Designing a minibinder against a DUF4325 domain-containing protein

The target is a DUF4325 domain-containing protein from Gammaproteobacteria.

Target sequence: MLKIKAFDLVGKNAISMQSGTKLNDAISTALLKGEVVEIDFSGVSLYASPFFNASVGILLKDISIDDLLERMKIINCNDIGISLLNTVIQNAISYYSGQNNITDTLNKHEG

Starting binder sequence: SKLRIEVTLKPGGIVEADAYDENGNFIASMLFKSDDPEEIAEHLLLYIKAVSEGFDEVVVIFNNPEEIVDEIMEVLEEGAKEIFEDLPVEVIRN

A model of the two together, with the target as the first chain:
Amino acid sequence: MLKIKAFDLVGKNAISMQSGTKLNDAISTALLKGEVVEIDFSGVSLYASPFFNASVGILLKDISIDDLLERMKIINCNDIGISLLNTVIQNAISYYSGQNNITDTLNKHEG
Amino acid sequence: SKLRIEVTLKPGGIVEADAYDENGNFIASMLFKSDDPEEIAEHLLLYIKAVSEGFDEVVVIFNNPEEIVDEIMEVLEEGAKEIFEDLPVEVIRN
Repeated sequence: MLKIKAFDLVGKNAISMQSGTKLNDAISTALLKGEVVEIDFSGVSLYASPFFNASVGILLKDISIDDLLERMKIINCNDIGISLLNTVIQNAISYYSGQNNITDTLNKHEG
Repeated sequence: SKLRIEVTLKPGGIVEADAYDENGNFIASMLFKSDDPEEIAEHLLLYIKAVSEGFDEVVVIFNNPEEIVDEIMEVLEEGAKEIFEDLPVEVIRN
């Protein structure tokens, strides 16, 4: 299990795309290989969606949501940070699954 | 091109700041908890710095009638003049 302290990479302000890329660079290879990664947000106090888009949202291009949720463990992230992360994940799921709308329509007509 | 940041004060001391481009396309969102006008303005300045790349000007729009917004706007205006020399930042209330 890979353990990452987000504060050591980005400091107290997890706001920017650049800081998100720093976290992504630290976790993406392990996650893609199927390893479990624990990300500790102790000391991080401020969050914005560009950070989570660049650190986590982009992973949904190459990792299924089920695999990501199984492999990525978030600790010590406050309720606000978790809320932003969940929104980013939902938006990324919609974005990357947009080409599957035809499949959903066909499934409705089969029933 | 103009970046538009809409700020809403929510129950529980929650501040939401949503950023849009000129065409109304969503750019970013920030949420944080604070009831201190100076802290709120400081966080918004950090946010502007992080999301304003590629834009020629910024408009920050407050959607709340509360008196605390007057203090936030004042600190934000002064801070923006200190930090953003070549980026006009306008602060208004709906």

Every structure and binding outcome here comes from computational prediction, not measurement.

Candidate 1. Problem: Binder Phe32, on the third strand, rests against target Leu46, while binder Glu53, in a loop, grazes target Gln18. What happens with F32L and E53F?

Solution: The candidate is a much poorer predicted binder, and the starting sequence remains the working design. The model finds no reliable placement for it. Leucine may cover Leu46 less well than a ring does, or phenylalanine may be unwelcome beside polar Gln18.

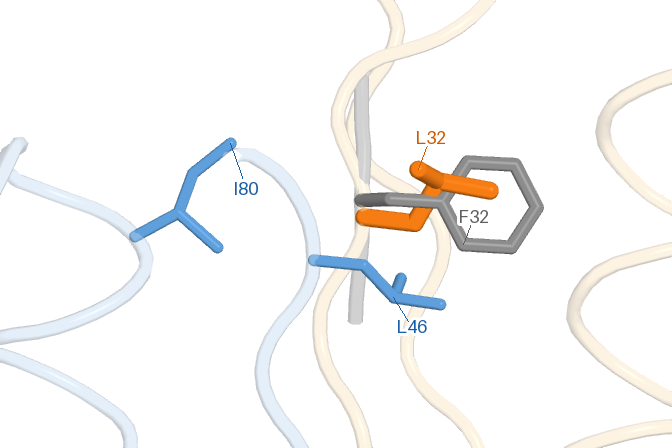
F32L near target Leu46 and Ile80, with the old side chain in gray, the new one in orange and target residues in blue. Throughout, dashed lines are the polar contacts of just the one model drawn; only those that persist from model to model count as bonds in the text.

Candidate 2. Problem: Met30, on the binder's third strand, lies against target Leu46 and Ala48. The binder's own Leu46, on its first helix, brushes target Asn13, Ile15 and Leu46. How do M30R and L46N fare?

Solution: Binding becomes far less likely, by the model, and no dependable pose emerges. Both mutations put polar groups beside nonpolar target side chains, which probably offer little compensation for lost water.

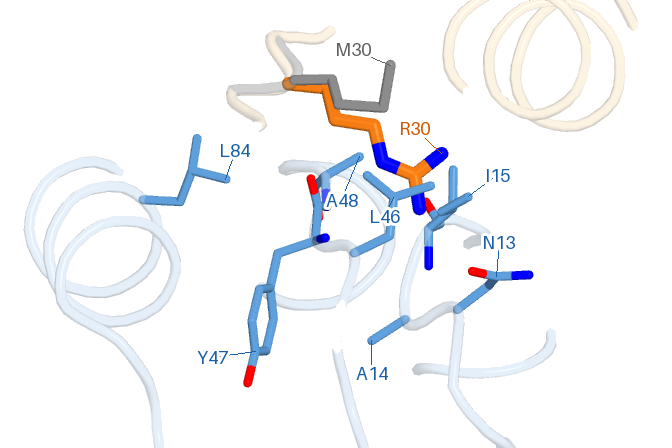
M30R, overlaid on the working design's pose, near target Ile15, Leu46, Tyr47 and Ala48.

Candidate 3. Problem: Binder Leu31, on the third strand, meets the target's helical Leu84, and binder His43, on the first helix, meets target Leu46. What do L31I and H43E do?

Solution: They are predicted to destabilize the complex greatly, leaving its arrangement uncertain. Isoleucine branches closer to the backbone and may fit Leu84 differently, while glutamate brings a charge to a hydrophobic contact. Either could be responsible.

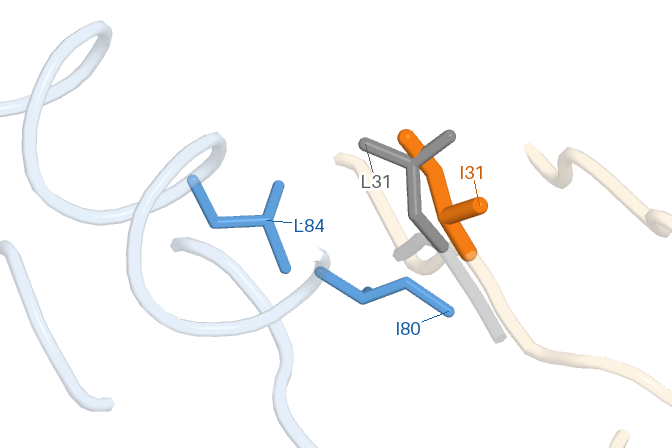
L31I with target Ile80 and Leu84.

Candidate 4. Problem: Binder Phe32 contacts target Leu46, and binder Leu46 lightly touches target Asn13, Ile15 and Leu46. What follows from combining F32L with L46F?

Solution: This is a far poorer predicted binder, with no trustworthy docking. A ring added on the helix does not make up for one removed from the strand, suggesting that side-chain shape and placement matter as well as hydrophobicity.

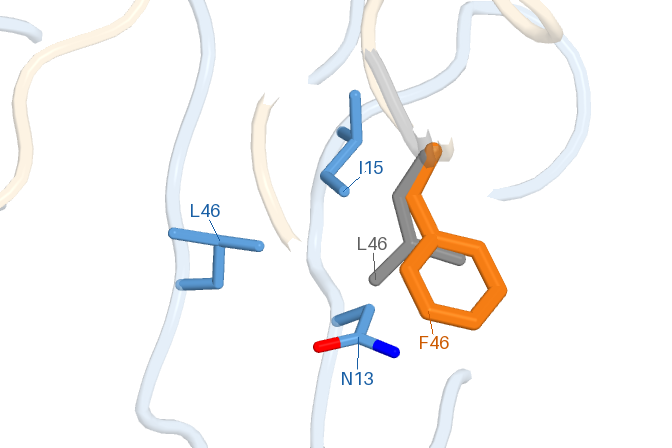
L46F, overlaid on the working design's pose, near target Asn13, Ile15 and Leu46.

Candidate 5. Problem: Binder Leu31 sits against target Leu84, and binder Ala50, on the first helix, against the target loop residues Ile15 and Ser16. How does the model respond to L31W and A50T?

Solution: It finds binding much less likely. Trp31 reaches target Ile80, Ser83 and Leu84, and Thr50 keeps alanine's partners. Binder Leu46 settles against target Asn13 and Ile15, but binder Tyr47 loses target Ala48. The larger side chains may shift the binder, so that wider contact comes with a worse fit.

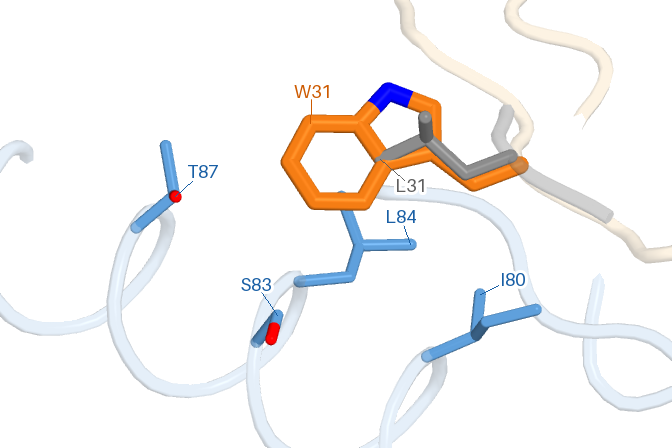
L31W with target Ile80, Ser83, Leu84 and Thr87.

Candidate 6. Problem: Binder Leu31 and His43 touch target Leu84 and Leu46, respectively. What is the effect of L31F and H43F?

Solution: The pair is predicted to destabilize the complex severely. Each phenylalanine keeps its predecessor's partner, so the contacts do not explain the drop.

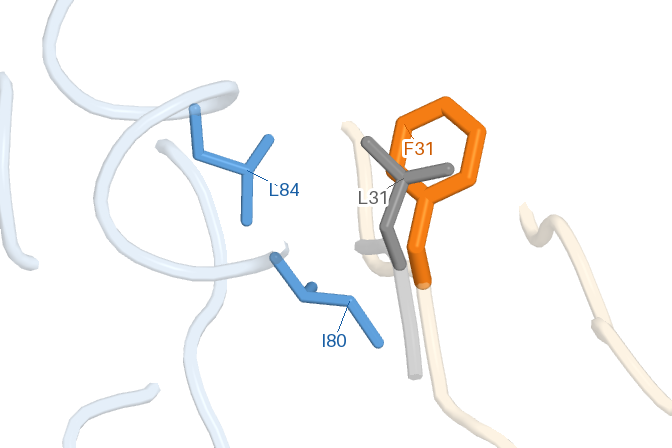
L31F with target Ile80 and Leu84.

Candidate 7. Problem: Binder Phe26, in a loop, only skims target Ser49. Binder Ser29, on the third strand, hydrogen-bonds to Ser49 through its backbone, including a backbone-to-backbone bond. What comes of F26H and S29I?

Solution: The candidate is a much better predicted binder and becomes the working design, with both mutations carried forward. Ile29 retains the bonds to Ser49 and adds contact with target Leu84, while His26 has no lasting target contact. Isoleucine suits strands and offers Leu84 a nonpolar surface, a plausible source of the gain, though F26H may also contribute.

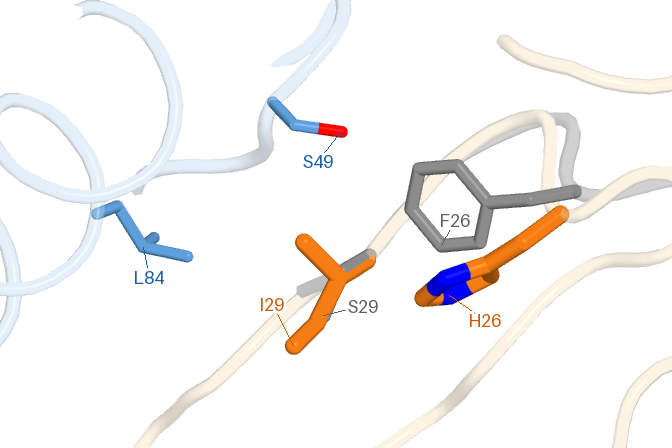
S29I and F26H with target Ser49 and Leu84.

Candidate 8. Problem: Binder Phe32 lies against target Leu46, and its strand neighbor Lys33 just reaches target Ile80. How do F32L and K33L perform?

Solution: The candidate is far less likely to bind, by the model, and cannot be placed reliably. F32L has now accompanied a large loss alongside three different mutations. That casts suspicion on leucine here, although it is never tested alone.

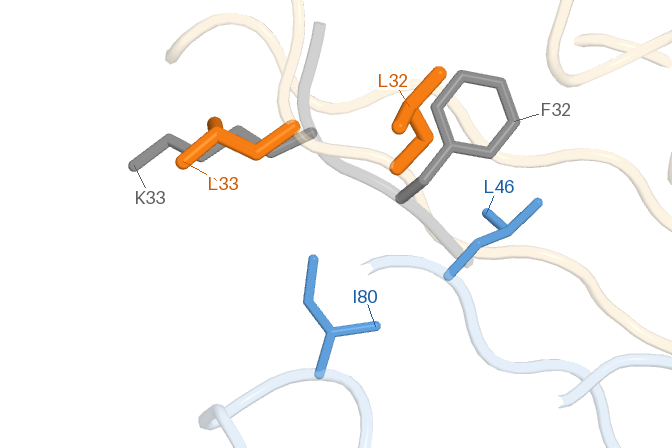
F32L and K33L with target Leu46 and Ile80.

Candidate 9. Problem: In the working design, binder Ala50 nestles against target Ile15 and Ser16, and binder Glu53 hydrogen-bonds to target Gln18. What changes with A50L and E53R?

Solution: The result is a much poorer predicted binder without a settled pose. Leucine may crowd the target loop, consistent with the loss that accompanied threonine here. Arginine also reverses the charge at 53 and cannot accept a hydrogen bond through its side chain as glutamate does.

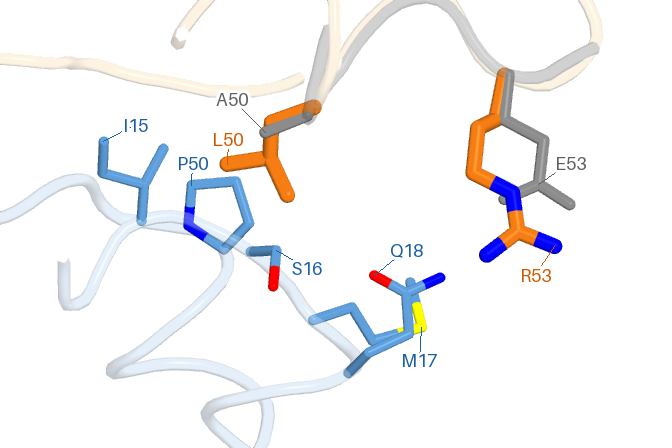
A50L and E53R, overlaid on the working design's pose, near target Ile15, Ser16, Gln18 and Pro50.

Candidate 10. Problem: Binder Met30 touches target Leu46 and Ala48, and binder His43 also touches Leu46. Where do M30V and H43M lead?

Solution: They are predicted to destabilize the complex sharply, and no convincing binding mode appears. Valine lacks methionine's reach, and methionine lacks histidine's polar ring. Since both replacements are nonpolar, this patch seems to need more than a greasy surface.

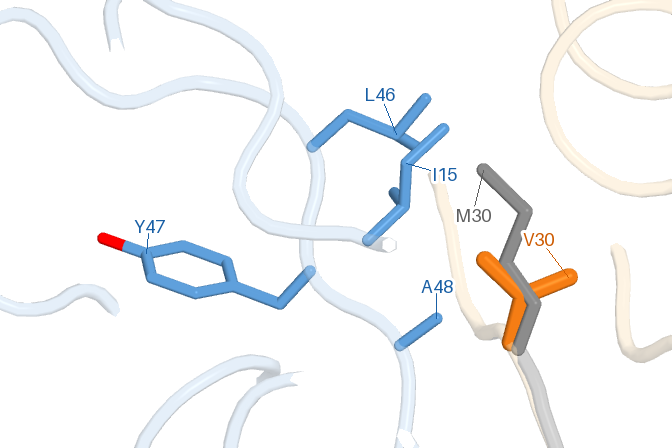
M30V with target Ile15, Leu46, Tyr47 and Ala48.

Candidate 11. Problem: Binder Ala28, on the third strand, sits against target Pro50, which binder Val51, on the first helix, only grazes. What do A28M and V51H bring?

Solution: By the model, binding is much less likely. Met28 keeps the Pro50 contact, and His51 touches Ser16 and Pro50 while hydrogen-bonding to the backbone of target Ile15. However, binder Ala50 loses Ser16, and binder Glu53 loses its bond to Gln18. Extra bulk around Pro50 may push these neighbors out of position.

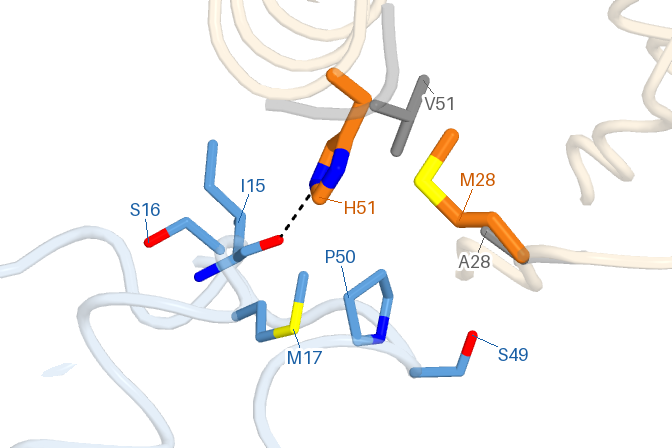
V51H and A28M with target Ile15, Ser16, Ser49 and Pro50.

Candidate 12. Problem: Binder Ile29 bonds through its backbone to target Ser49 and touches Leu84, while binder Leu46 brushes target Asn13, Ile15 and Leu46. How do I29T and L46R compare with the working design?

Solution: They make a poorer predicted binder. Both positions keep their contacts, but the bond from binder Glu53 to target Gln18 disappears. Threonine offers Leu84 less nonpolar surface, and arginine puts a charge near Ile15, so either may account for the decline.

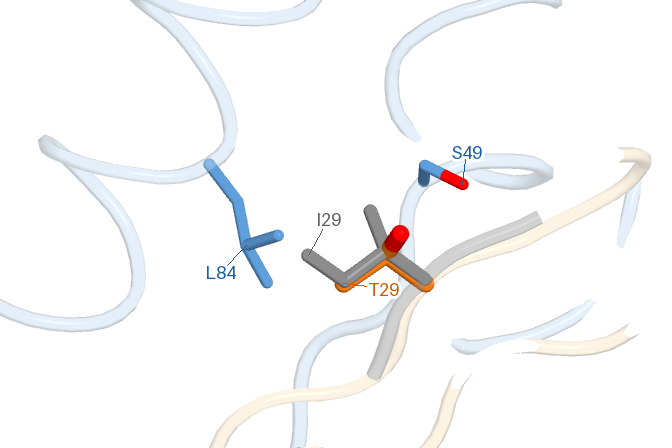
I29T with target Ser49 and Leu84.

Candidate 13. Problem: Binder Phe32 rests on target Leu46, and binder Tyr47, on the first helix, on target Ala48. What happens with F32E and Y47I?

Solution: These mutations are predicted to destabilize the complex. Glu32 only skims target Leu46 and Ile80, Ile47 only skims Ile15 and Ala48, and binder Glu53 loses its bond to Gln18. Removing both rings probably loosens the packing. Why a pose survives with glutamate at 32, but not in the leucine candidates, is unclear.

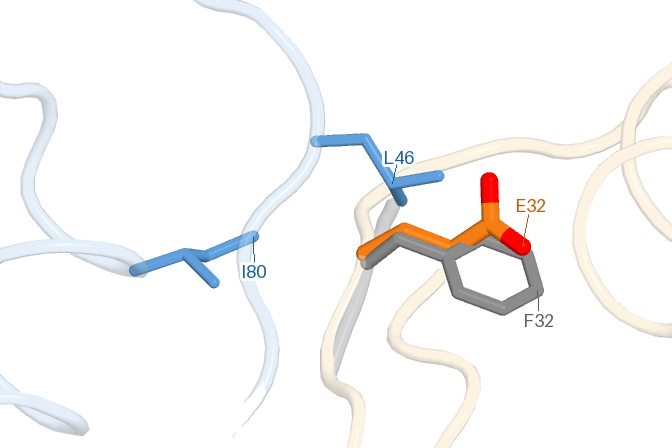
F32E with target Leu46 and Ile80.

Candidate 14. Problem: Binder Tyr47 contacts target Ala48, while binder Val75, on the second helix, has no persistent target contact. What results from Y47F and V75F?

Solution: The candidate is more likely to bind, by the model, and becomes the working design with both mutations. Phe47 stays on Ala48, Phe75 still makes no regular target contact, and binder Leu46 now presses against target Ile15. Keeping the ring without its hydroxyl may suit this nonpolar spot. Phe75 could instead act through the binder's fold.

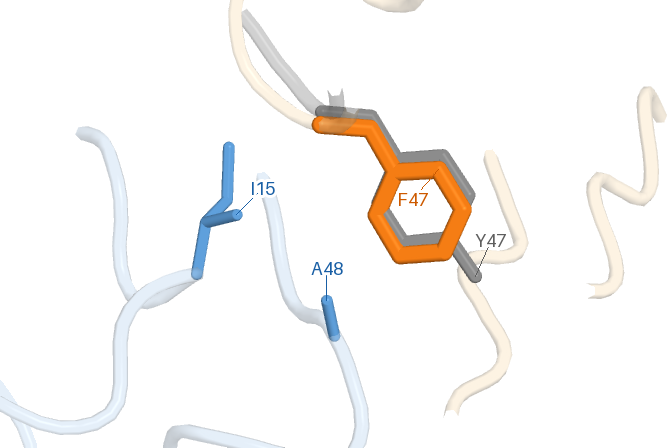
Y47F with target Ile15 and Ala48.

Candidate 15. Problem: Binder Phe47 covers target Ala48, and binder Ala50 adjoins target Ile15 and Ser16. What is the outcome of F47A and A50K?

Solution: Binding is far less likely, by the model, which cannot dock the candidate with confidence. Alanine at 47 probably leaves a gap, while lysine at 50 adds length and charge where space appears limited.

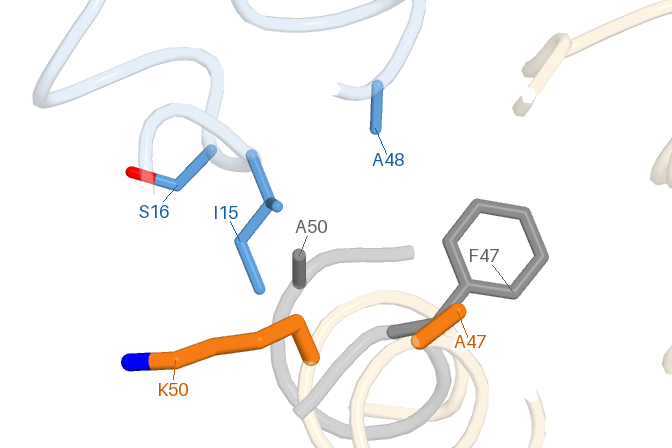
A50K and F47A with target Ile15, Ser16 and Ala48.

Candidate 16. Problem: Binder Ile29 touches target Leu84 and bonds through its backbone to Ser49, while binder Phe32 meets target Leu46. How do I29Y and F32W fare?

Solution: The candidate is a far poorer predicted binder. Tyr29 keeps the backbone bonds and lies against target Ser49, Leu84 and Thr87. Trp32 stays on target Leu46, which binder Met30 now also contacts. These added contacts do not explain the loss, though the larger rings may strain the fit.

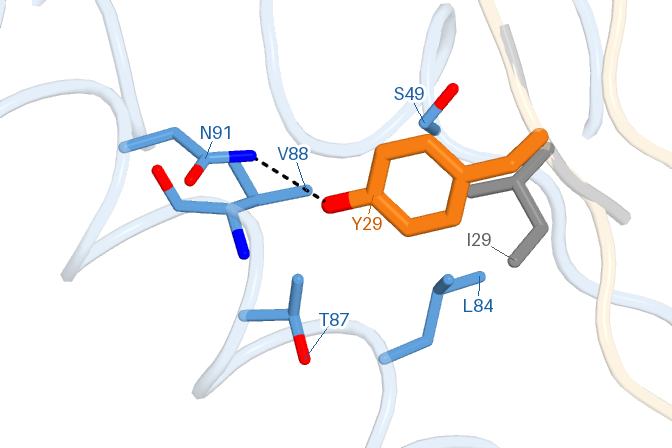
I29Y with target Ser49, Leu84, Thr87, Val88 and Asn91.

The best design overall is candidate 14, which carries F26H, S29I, Y47F and V75F. It is a much better predicted binder than the start, with a confidently modelled interface.

Final binder sequence: SKLRIEVTLKPGGIVEADAYDENGNHIAIMLFKSDDPEEIAEHLLLFIKAVSEGFDEVVVIFNNPEEIVDEIMEFLEEGAKEIFEDLPVEVIRN

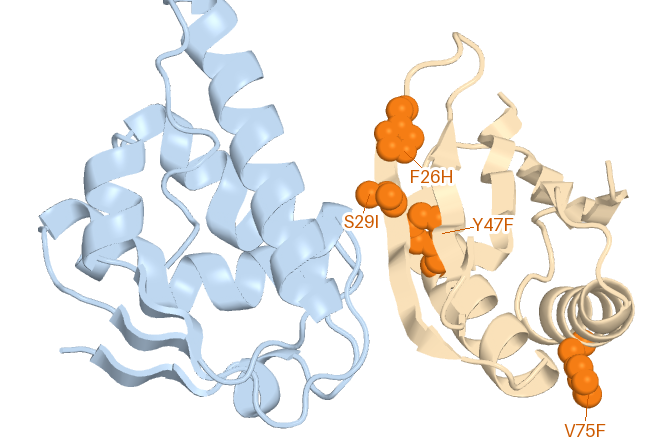
The whole final complex, with the target in pale blue, the binder in pale orange and side chains that differ from the start as orange spheres.

What does this target want from a binder? The predictions favor a strand that hydrogen-bonds to target Ser49 through the backbone of binder position 29. Along that strand, they favor medium-sized aliphatic side chains, Ile29 and Leu31, against target Leu84, and a small Ala28 against Pro50. Flexible Met30 meets target Ile15 and Ala48, and aromatic Phe32 meets target Leu46.

On the binder's first helix, they favor His43 against target Leu46, a leucine at 46 against target Ile15, a phenyl ring at 47 over Ala48, and a small Ala50 beside Ile15 and Ser16. Binder Glu53 can bond to target Gln18, though this is not among the final design's main contacts.

The predictions argue against charges on these nonpolar patches, removing the rings at binder positions 32 and 47, added bulk at 28, 50 and 51, and large aromatics at 29 and 31. Because every mutation comes paired with another, each preference is an inference. Overall, the model favors a close fit over simply touching more of the target.